# Side-chain chemistry at a minibinder interface with an endonuclease domain

A protein surface that mixes charged and nonpolar groups poses a problem of exchange. Covering its nonpolar groups releases water favorably, but covering its charges is costly unless the binder supplies partners to replace the water they lose. The site considered here, on an endonuclease domain-containing protein from Pseudomonadota, is such a surface, with arginines, a glutamate and aromatic rings.

Target sequence: MKGQANPALRRHKPQRALRRRSTDAERLLWRHLRGRQLGGMRFRRQHPFLDYVLDFVCLEARLVVELDGGQHLDSTEDAARDARLRAAGFDVLRFWNHEVLGETEAVLTRLHLALAERSDR

The starting design is a 67-residue minibinder with two helices: QAKYSIKELKRFIKNLKRMAKTYAKQMKEAKKEGSKEAKREYKELSRDLKVLKRLIRKLKKKIKKMQ

In silico complex, binder last:
């Protein structure tokens, strides 16, 4: 299954086994986030969080970025993950894959503004 | 920009400490496994753990300034 973690792997495996191949949108966004290019902030991709894998995260700013291809099979799982992230002080921004691929500058502007809002923390 | 109350900041610290414990546990498992991928994961988690500890210290200092 492309882009999805195998549920059986989540029960008994290290979190690195939950990672999946990056989509084109994820690869494009990473090219702009890596190396502290956005606001001087370090992002991680495919970052482990409990039994989840986050698309991108800036730990210093407590900001998670999730890319979505439009296939939501379990919105309850997303809500539970988001609640656990928010309980640790993270904020979650979501973008459609087509937004990243087709409106990259707008996505980066939104991320830059989100980072600026959190830099005083 | 006082976005969060002291109570909320204390909750963040509690949950960040839980994350740090999970990373430390995963680092132990990665070290035990010893594969090329596990060694890379160990290094990444080690860096992340340092960041989490720094965040916890920052939040504790912020709470003290607000009291």
């Amino acid at each position: 299954m492309k882009g999805q973690a195998n549920p059986a792997l989540r029960r008994h495996k290290p979190q690195r086994a939950l990672r999946r191949r990056s989509t084109d949108a994820e690869r494009l966004l990473w090219r702009h986030l890596r190396g502290r290019q956005l606001g001087g902030m370090r992002f991680r991709r495919q970052h482990p969080f409990l039994d989840y894998v986050l698309d991108f995260v800036c730990l210093e700013a407590r900001l998670v970025v999730e890319l979505d291809g439009g296939q939501h099979l379990d919105s309850t799982e997303d809500a539970a993950r988001d609640a656990r992230l928010r309980a640790a002080g993270f904020d979650v921004l979501r973008f459609w894959n087509h937004e990243v691929l087709g409106e990259t500058e707008a996505v980066l502007t939104r991320l830059h503004l989100a980072l600026a809002e959190r830099s005083d923390r | 920009q006082a976005k969060y109350s002291i109570k909320e900041l204390k909750r963040f610290i509690k949950n960040l400490k839980r994350m740090a414990k999970t990373y430390a546990k995963q680092m132990k498992e990665a070290k035990k496994e010893g594969s090329k991928e596990a060694k890379r994961e160990y290094k990444e988690l080690s860096r992340d753990l340092k960041v989490l500890k720094r965040l916890i210290r920052k939040l504790k200092k912020k709470i003290k300034k607000m009291q």

All structures and effects described here are predictions from a structural model, plausible but not verified by measurement. Each variant makes two swaps in the parent, meaning the best binder design so far, and its swaps are carried forward only if it becomes the new parent.

## The central helices and their connecting turn

The first variant combines p.Ala38Glu and p.Asp48Phe. Binder Ala38 grazes target Arg16, while Asp48 forms a salt bridge with target Arg44 and rests against His47 and Leu59. In the presence of these swaps, predicted binding appears diminished. The variant has no reliable placement, plausibly because a phenyl ring cannot replace the carboxylate's charge pairing.

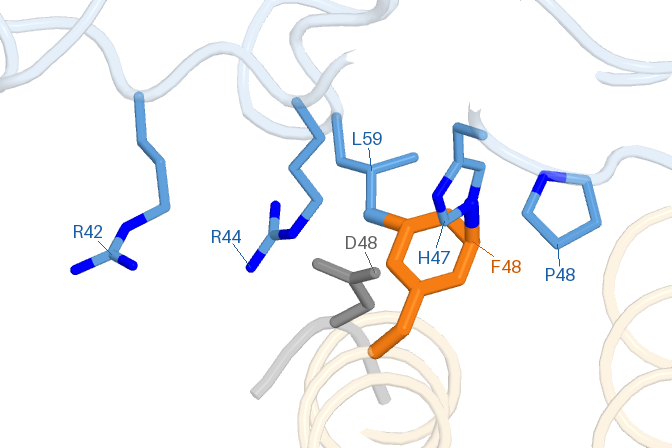
The p.Asp48Phe swap, with the old side chain gray, the new one orange, and target residues including Arg44, His47 and Leu59 blue. Throughout, dashed lines are the polar contacts of just the one model drawn; some don't hold up in repeat predictions, and the text doesn't count them.

In p.Asn15Phe with p.Met19Leu, the original asparagine hydrogen-bonds to the backbone of target Ala87, and the methionine lies against target Phe49 and Phe90. Evaluated for its effect on binding, the pair is predicted to be unfavorable. No dependable binding mode emerges. Phenylalanine cannot supply that hydrogen bond, and branched leucine may fit the rings less well than flexible methionine.

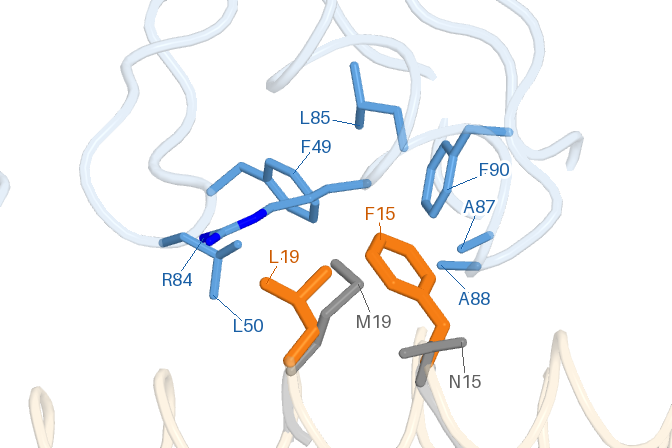
The p.Asn15Phe and p.Met19Leu swaps, overlaid on the parent's pose near target Phe49, Ala87 and Phe90.

The swaps p.Glu33Trp and p.Glu37Gln replace two acids near target Arg16, the first salt-bridged to it and the second only brushing it. My reading of the model is a probable loss in affinity. The binder's position becomes uncertain, perhaps reflecting weaker attraction to this arginine or the bulk of tryptophan.

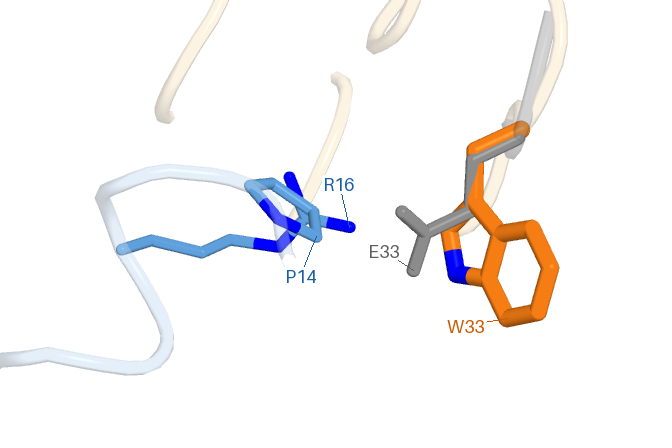
The p.Glu33Trp swap, overlaid on the parent's pose beside target Pro14 and Arg16.

Next come p.Arg11Trp, at a residue that skims target Ala87, and p.Glu33Gln, again at the bridge to target Arg16. These swaps, we note, leave predicted affinity about as it is, and the parent is retained. The binder sits differently, with Trp11 against target Leu50 and Gln33 lacking a regular partner. The new nonpolar contact may offset the lost bridge.

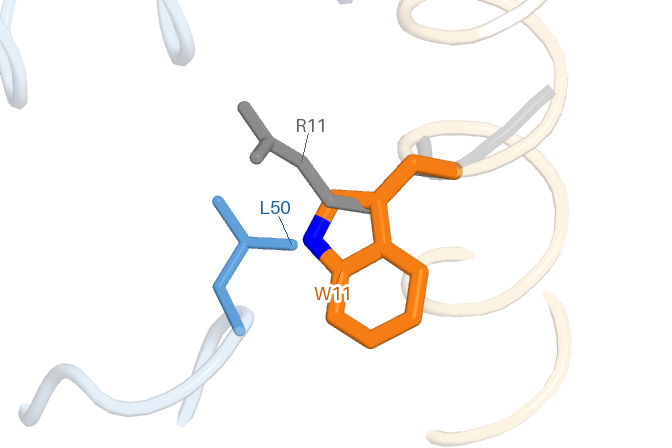
The p.Arg11Trp swap beside target Leu50, with the parent overlaid on the new pose.

Another variant joins p.Arg11Ala to p.Phe12Gln. Binder Arg11 has only its marginal contact with target Ala87, whereas Phe12 covers target Ala87, Ala88 and Gly89. Against the parent, the predicted advantage goes to the variant by a wide margin, and it becomes the new parent. Ala11 remains peripheral, but Gln12 keeps contact with target Ala88 and Gly89 and adds a hydrogen bond to Arg62. An amide probably suits this partly polar spot better than a ring, although the two swaps are not separated.

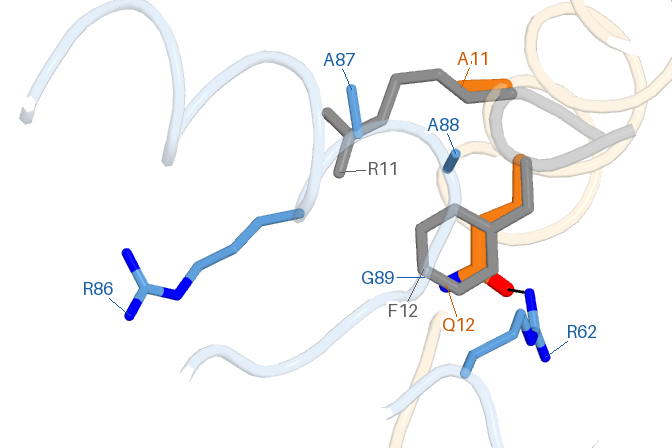
The p.Phe12Gln and p.Arg11Ala swaps with target Arg62, Ala87, Ala88 and Gly89.

## The binder's N terminus and the face toward target Leu59 to Arg62

In this parent, binder Lys3 lightly meets target Glu117 and Arg121, and Leu55 leans on target Arg62. Modelling p.Lys3Val with p.Leu55His suggests much poorer binding. The binder adopts another pose in which neither new residue holds a contact. Histidine may be a poor substitute for leucine along the arginine's hydrocarbon stem.

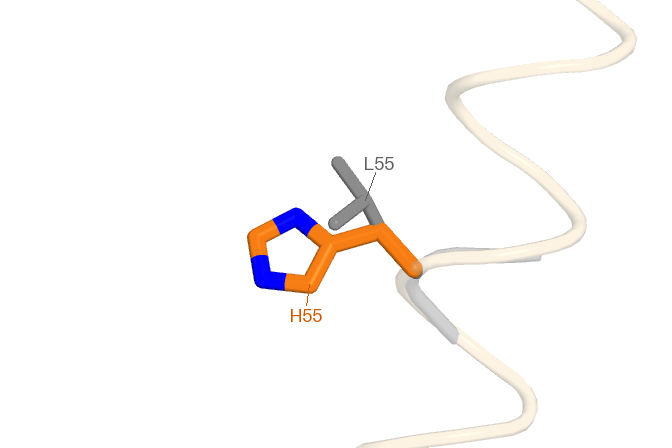
The p.Leu55His swap, with the parent overlaid on the new pose and no target residue near enough to draw.

The pair p.Tyr4Ile and p.Leu55Ala alters the same leucine and a tyrosine that grazes target Arg121. With these swaps present, predicted binding appears greatly diminished. The pose shifts, neither replacement engages the target, and binder Arg54 loses its salt bridge to target Glu60. Alanine is plausibly too short to support this end of the helix.

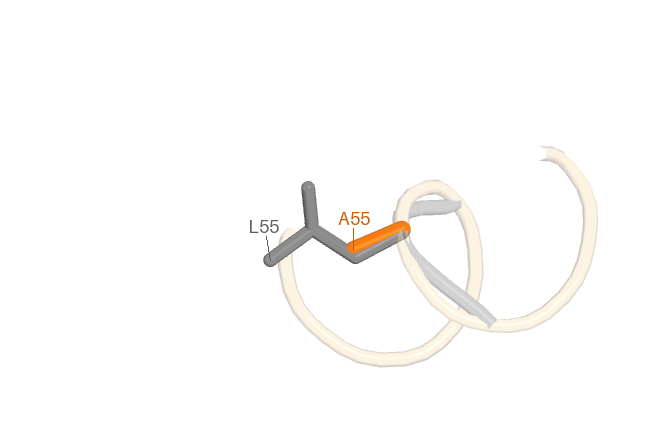
The p.Leu55Ala swap, with the parent overlaid on the new pose and no target residue within drawing range.

The swaps p.Met19Asn and p.Asp48Trp replace the methionine on target Phe49 and Phe90 and the aspartate that now bridges both target Arg42 and Arg44. On evaluation, their computed effect on binding is unfavorable. In a different pose, Asn19 touches target Pro48 and hydrogen-bonds to the Leu50 backbone, while Trp48 meets target Phe49, Ala88 and Phe90. Covering the aromatic patch this way apparently does not repay the lost charge pairs.

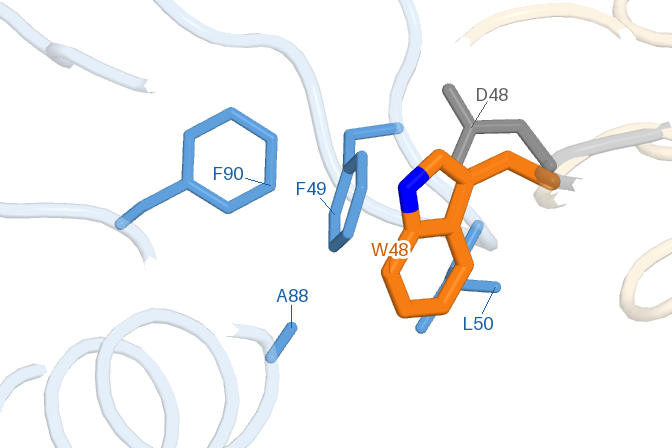
The p.Asp48Trp swap near target Phe49, Ala88 and Phe90, with the parent overlaid on the new pose.

Binder Val51 nestles against target Leu59 and Glu60, and binder Arg54 pairs with that glutamate. For p.Val51Trp with p.Arg54His, I read the prediction as a probable large loss in affinity. The binder relocates, leaving both new residues without lasting contacts. Tryptophan may overfill the valine's space, and a mostly neutral histidine is unlikely to sustain the salt bridge.

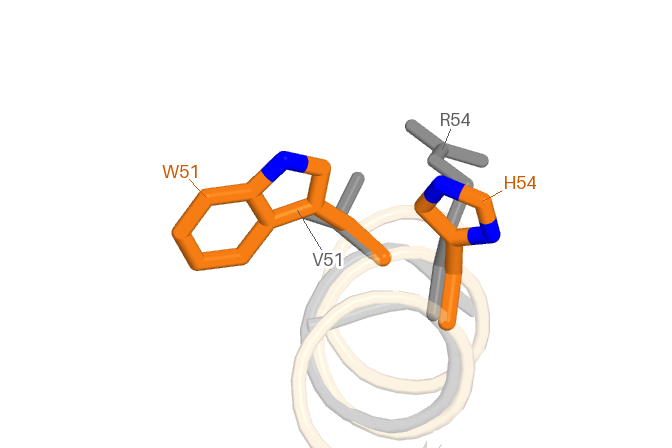
The p.Val51Trp and p.Arg54His swaps, with the parent overlaid on the new pose and no target residue close enough to show.

## Around the binder's acidic stretch

The swaps p.Lys32Arg and p.Glu37Asp conserve charge at positions with no persistent target contact. Here we note sharply weakened predicted affinity. Neither new residue gains a partner, yet the pose shifts and binder Glu33, Glu44 and Arg54 lose their bridges to target Arg16, Arg44 and Glu60, respectively. Contacts at the swapped positions do not explain this.

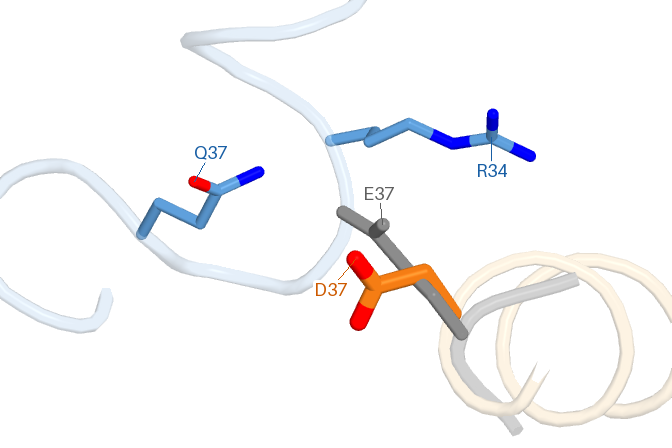
The p.Glu37Asp swap with target Arg34 and Gln37, the parent overlaid on the new pose.

With p.Glu44Met and p.Leu55Trp, the variant replaces an acid bridged to target Arg44 and the leucine beside target Arg62. Compared for predicted binding, the advantage lies heavily with the parent. Met44 still touches target Arg44 but cannot pair with its charge, and Trp55 spreads across target Arg62, Gly89 and Phe90. The pose shifts, and binder Gln12 and Glu33 lose their bonds to target Arg62 and Arg16. Extra nonpolar contact seems to come at the expense of polar pairing.

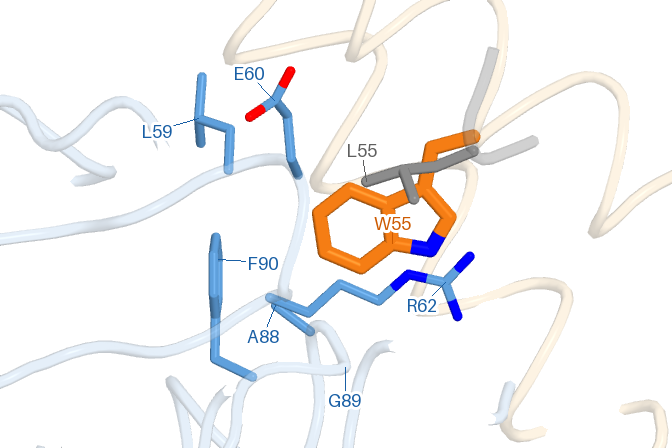
The p.Leu55Trp swap among target Arg62, Gly89 and Phe90.

The next pair is p.Glu29Lys, at a residue that brushes target Lys13, and p.Asp48Val, at the partner of target Arg42 and Arg44. The calculation suggests poorer binding. Lys29 reaches target His12, and Val48 lies against target Arg44, His47 and Leu59 without the salt bridges. Every replacement of binder Asp48 accompanies a decline, which suggests that its charge matters, though none is made alone.

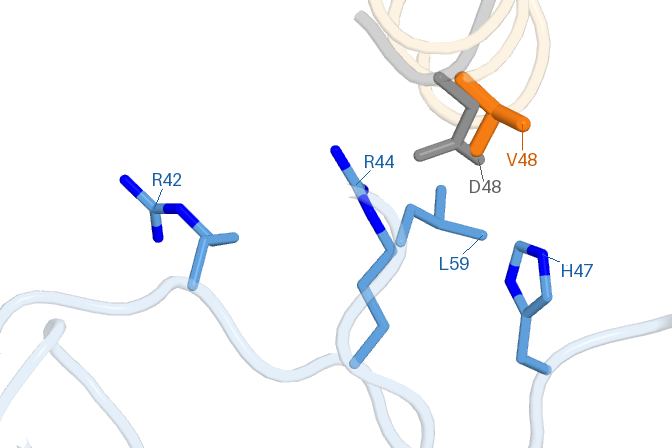
The p.Asp48Val swap with target Arg42, Arg44, His47 and Leu59.

## The edge near the target's C terminus

The swaps p.Tyr4Glu and p.Lys58Trp both lie near target Arg121, which the tyrosine skims and whose backbone accepts a hydrogen bond from the lysine. In their presence, modelled binding appears severely diminished. The variant cannot be placed with confidence, possibly because tryptophan fails to reproduce the lysine's flexible reach to that backbone.

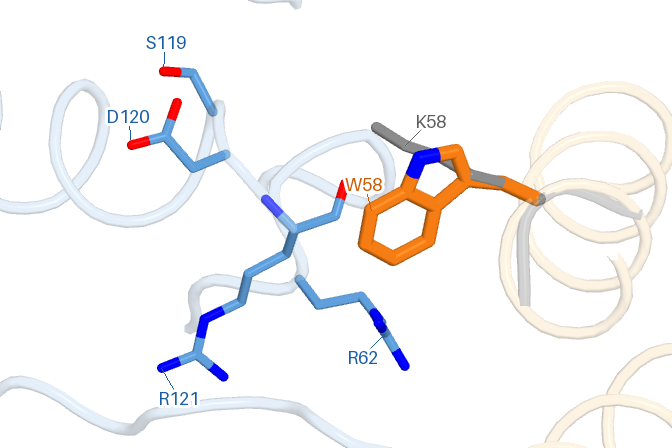
The p.Lys58Trp swap, overlaid on the parent's pose near target Arg62, Asp120 and Arg121.

In p.Lys3Trp with p.Leu59Gln, the old residues make only glancing contacts, the lysine with target Glu117 and Arg121 and the leucine with target Arg62. Assessed for binding, the pair receives a strongly unfavorable prediction. The pose changes and neither replacement stays in touch with the target. Such faint original contacts do not account for so large an effect.

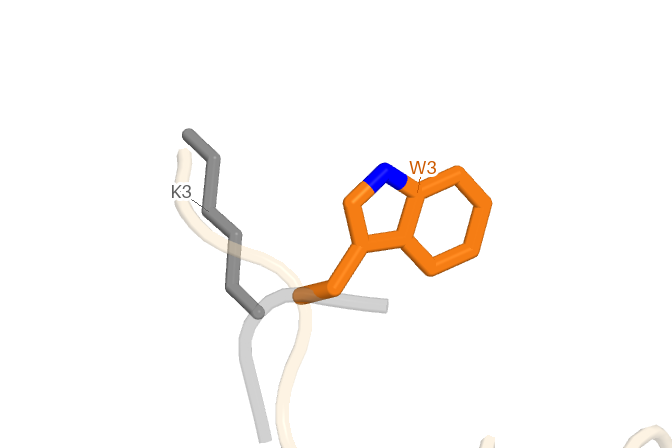
The p.Lys3Trp swap, with the parent overlaid on the new pose and no target residue near enough to appear.

The pair p.Gln12Phe and p.Lys58Gln changes the residues that hydrogen-bond to target Arg62 and the Arg121 backbone. My reading is a probable steep fall in predicted affinity. In a different pose, Phe12 lies against target Leu50, Arg84, Ala87 and Ala88, while Gln58 takes up the bond to target Arg62. Since binder Ala11 is still present, this fits a role for Gln12 in the earlier gain, but the second swap prevents a clean attribution.

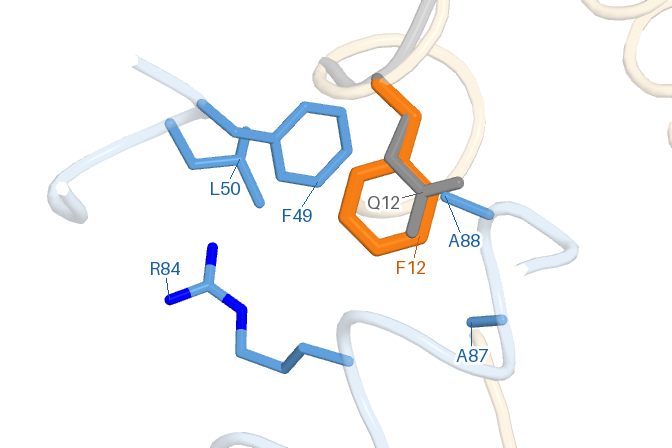
The p.Gln12Phe swap near target Leu50, Arg84, Ala87 and Ala88, with the parent overlaid on the new pose.

## The flank toward target Arg16 and Pro48

The swaps p.Lys43Arg and p.Leu45Tyr alter second-helix residues that have no regular target partner. We note improved predicted affinity, and this variant becomes the parent. Arg43 remains unengaged, whereas Tyr45 reaches target Pro48. Aromatic rings often sit well against proline, making this a plausible source of the gain, although the arginine may also contribute.

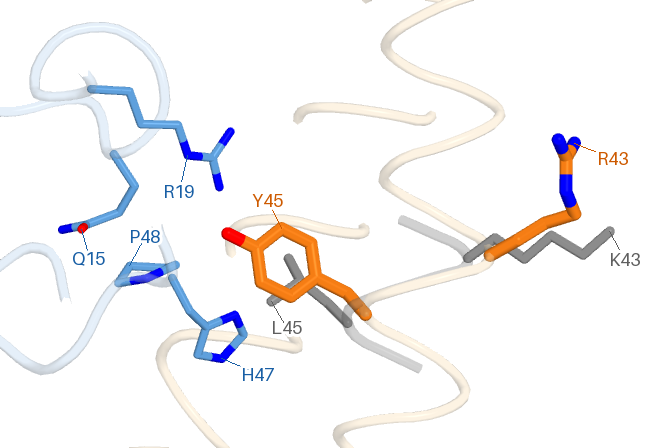
The p.Leu45Tyr and p.Lys43Arg swaps with target Gln15, Arg19, His47 and Pro48.

In p.Glu41Pro with p.Lys62Asp, the glutamate lies along target Arg16 in a salt bridge, while the lysine has no settled contact. Set against the parent, the variant is at a large predicted disadvantage. Neither new residue engages the target, binder Glu44 and Asp48 lose their bridges to target Arg42, and binder Arg47 approaches the like charge of target Arg44. Proline removes an acid and may also distort the helix carrying the others.

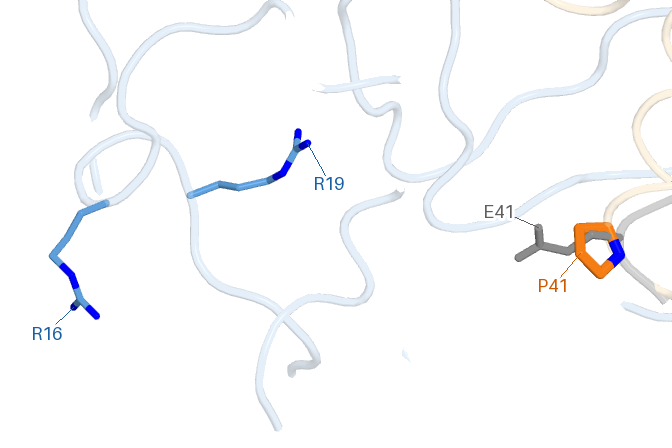
The p.Glu41Pro swap beside target Arg16 and Arg19.

The swaps p.Gln12Asn and p.Tyr45Glu shorten the amide bonded to target Arg62 and replace the ring on target Pro48. Modelling them suggests far poorer binding. In a shifted pose, Asn12 bonds instead to the backbone of target Gly89, Glu45 finds no partner, and binder Glu44 loses its bridge to target Arg42. Shorter reach, the missing ring, or both could be responsible.

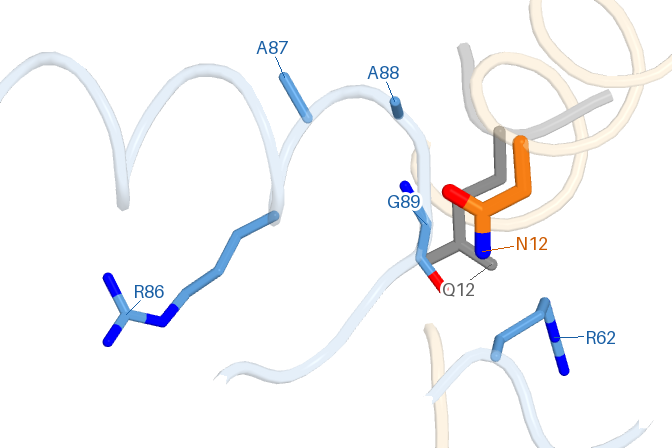
The p.Gln12Asn swap with target Arg62, Ala88 and Gly89.

## The interface as a whole

The best design carries p.Arg11Ala, p.Phe12Gln, p.Lys43Arg and p.Leu45Tyr. It is predicted to bind far better than the starting design, and its interface is modelled with confidence.

Final sequence: QAKYSIKELKAQIKNLKRMAKTYAKQMKEAKKEGSKEAKREYREYSRDLKVLKRLIRKLKKKIKKMQ

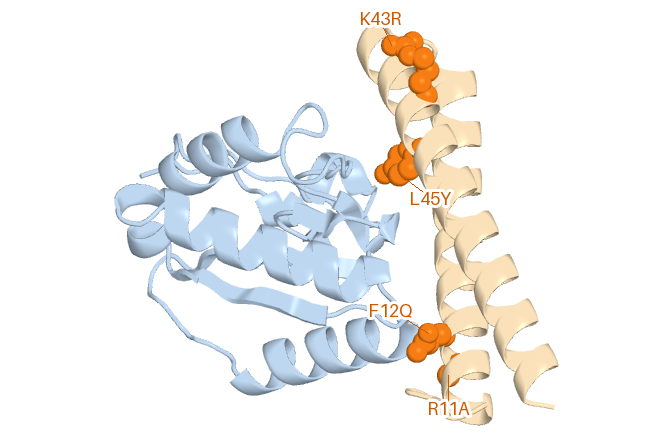
The final complex, with the target pale blue, the binder pale orange, and side chains that differ from the start as orange spheres.

The predictions favor a binder that presents acids to the target's arginines: Glu33 and Glu41 for target Arg16, and Glu44 and Asp48 for target Arg42 and Arg44. Its basic residues have complementary roles, with Arg54 pairing with target Glu60 and Lys58 reaching the backbone of target Arg121. On the first helix, the favored design supplies hydrogen bonds through Gln12, Asn15 and Tyr23, to target Arg62, the Ala87 backbone and His47, respectively.

For nonpolar contact, the predictions favor flexible Met19 on target Phe49 and Phe90, aromatic Tyr45 on target Pro48, compact Val51 on target Leu59, and medium-sized Leu55 along target Arg62. They disfavor hydrophobic replacements for the binder's central acids, tryptophan at binder positions 51, 55 and 58, and proline at position 41. Because the swaps come in pairs, these preferences remain inferences, and even conservative changes outside the contact surface can unsettle the modelled pose.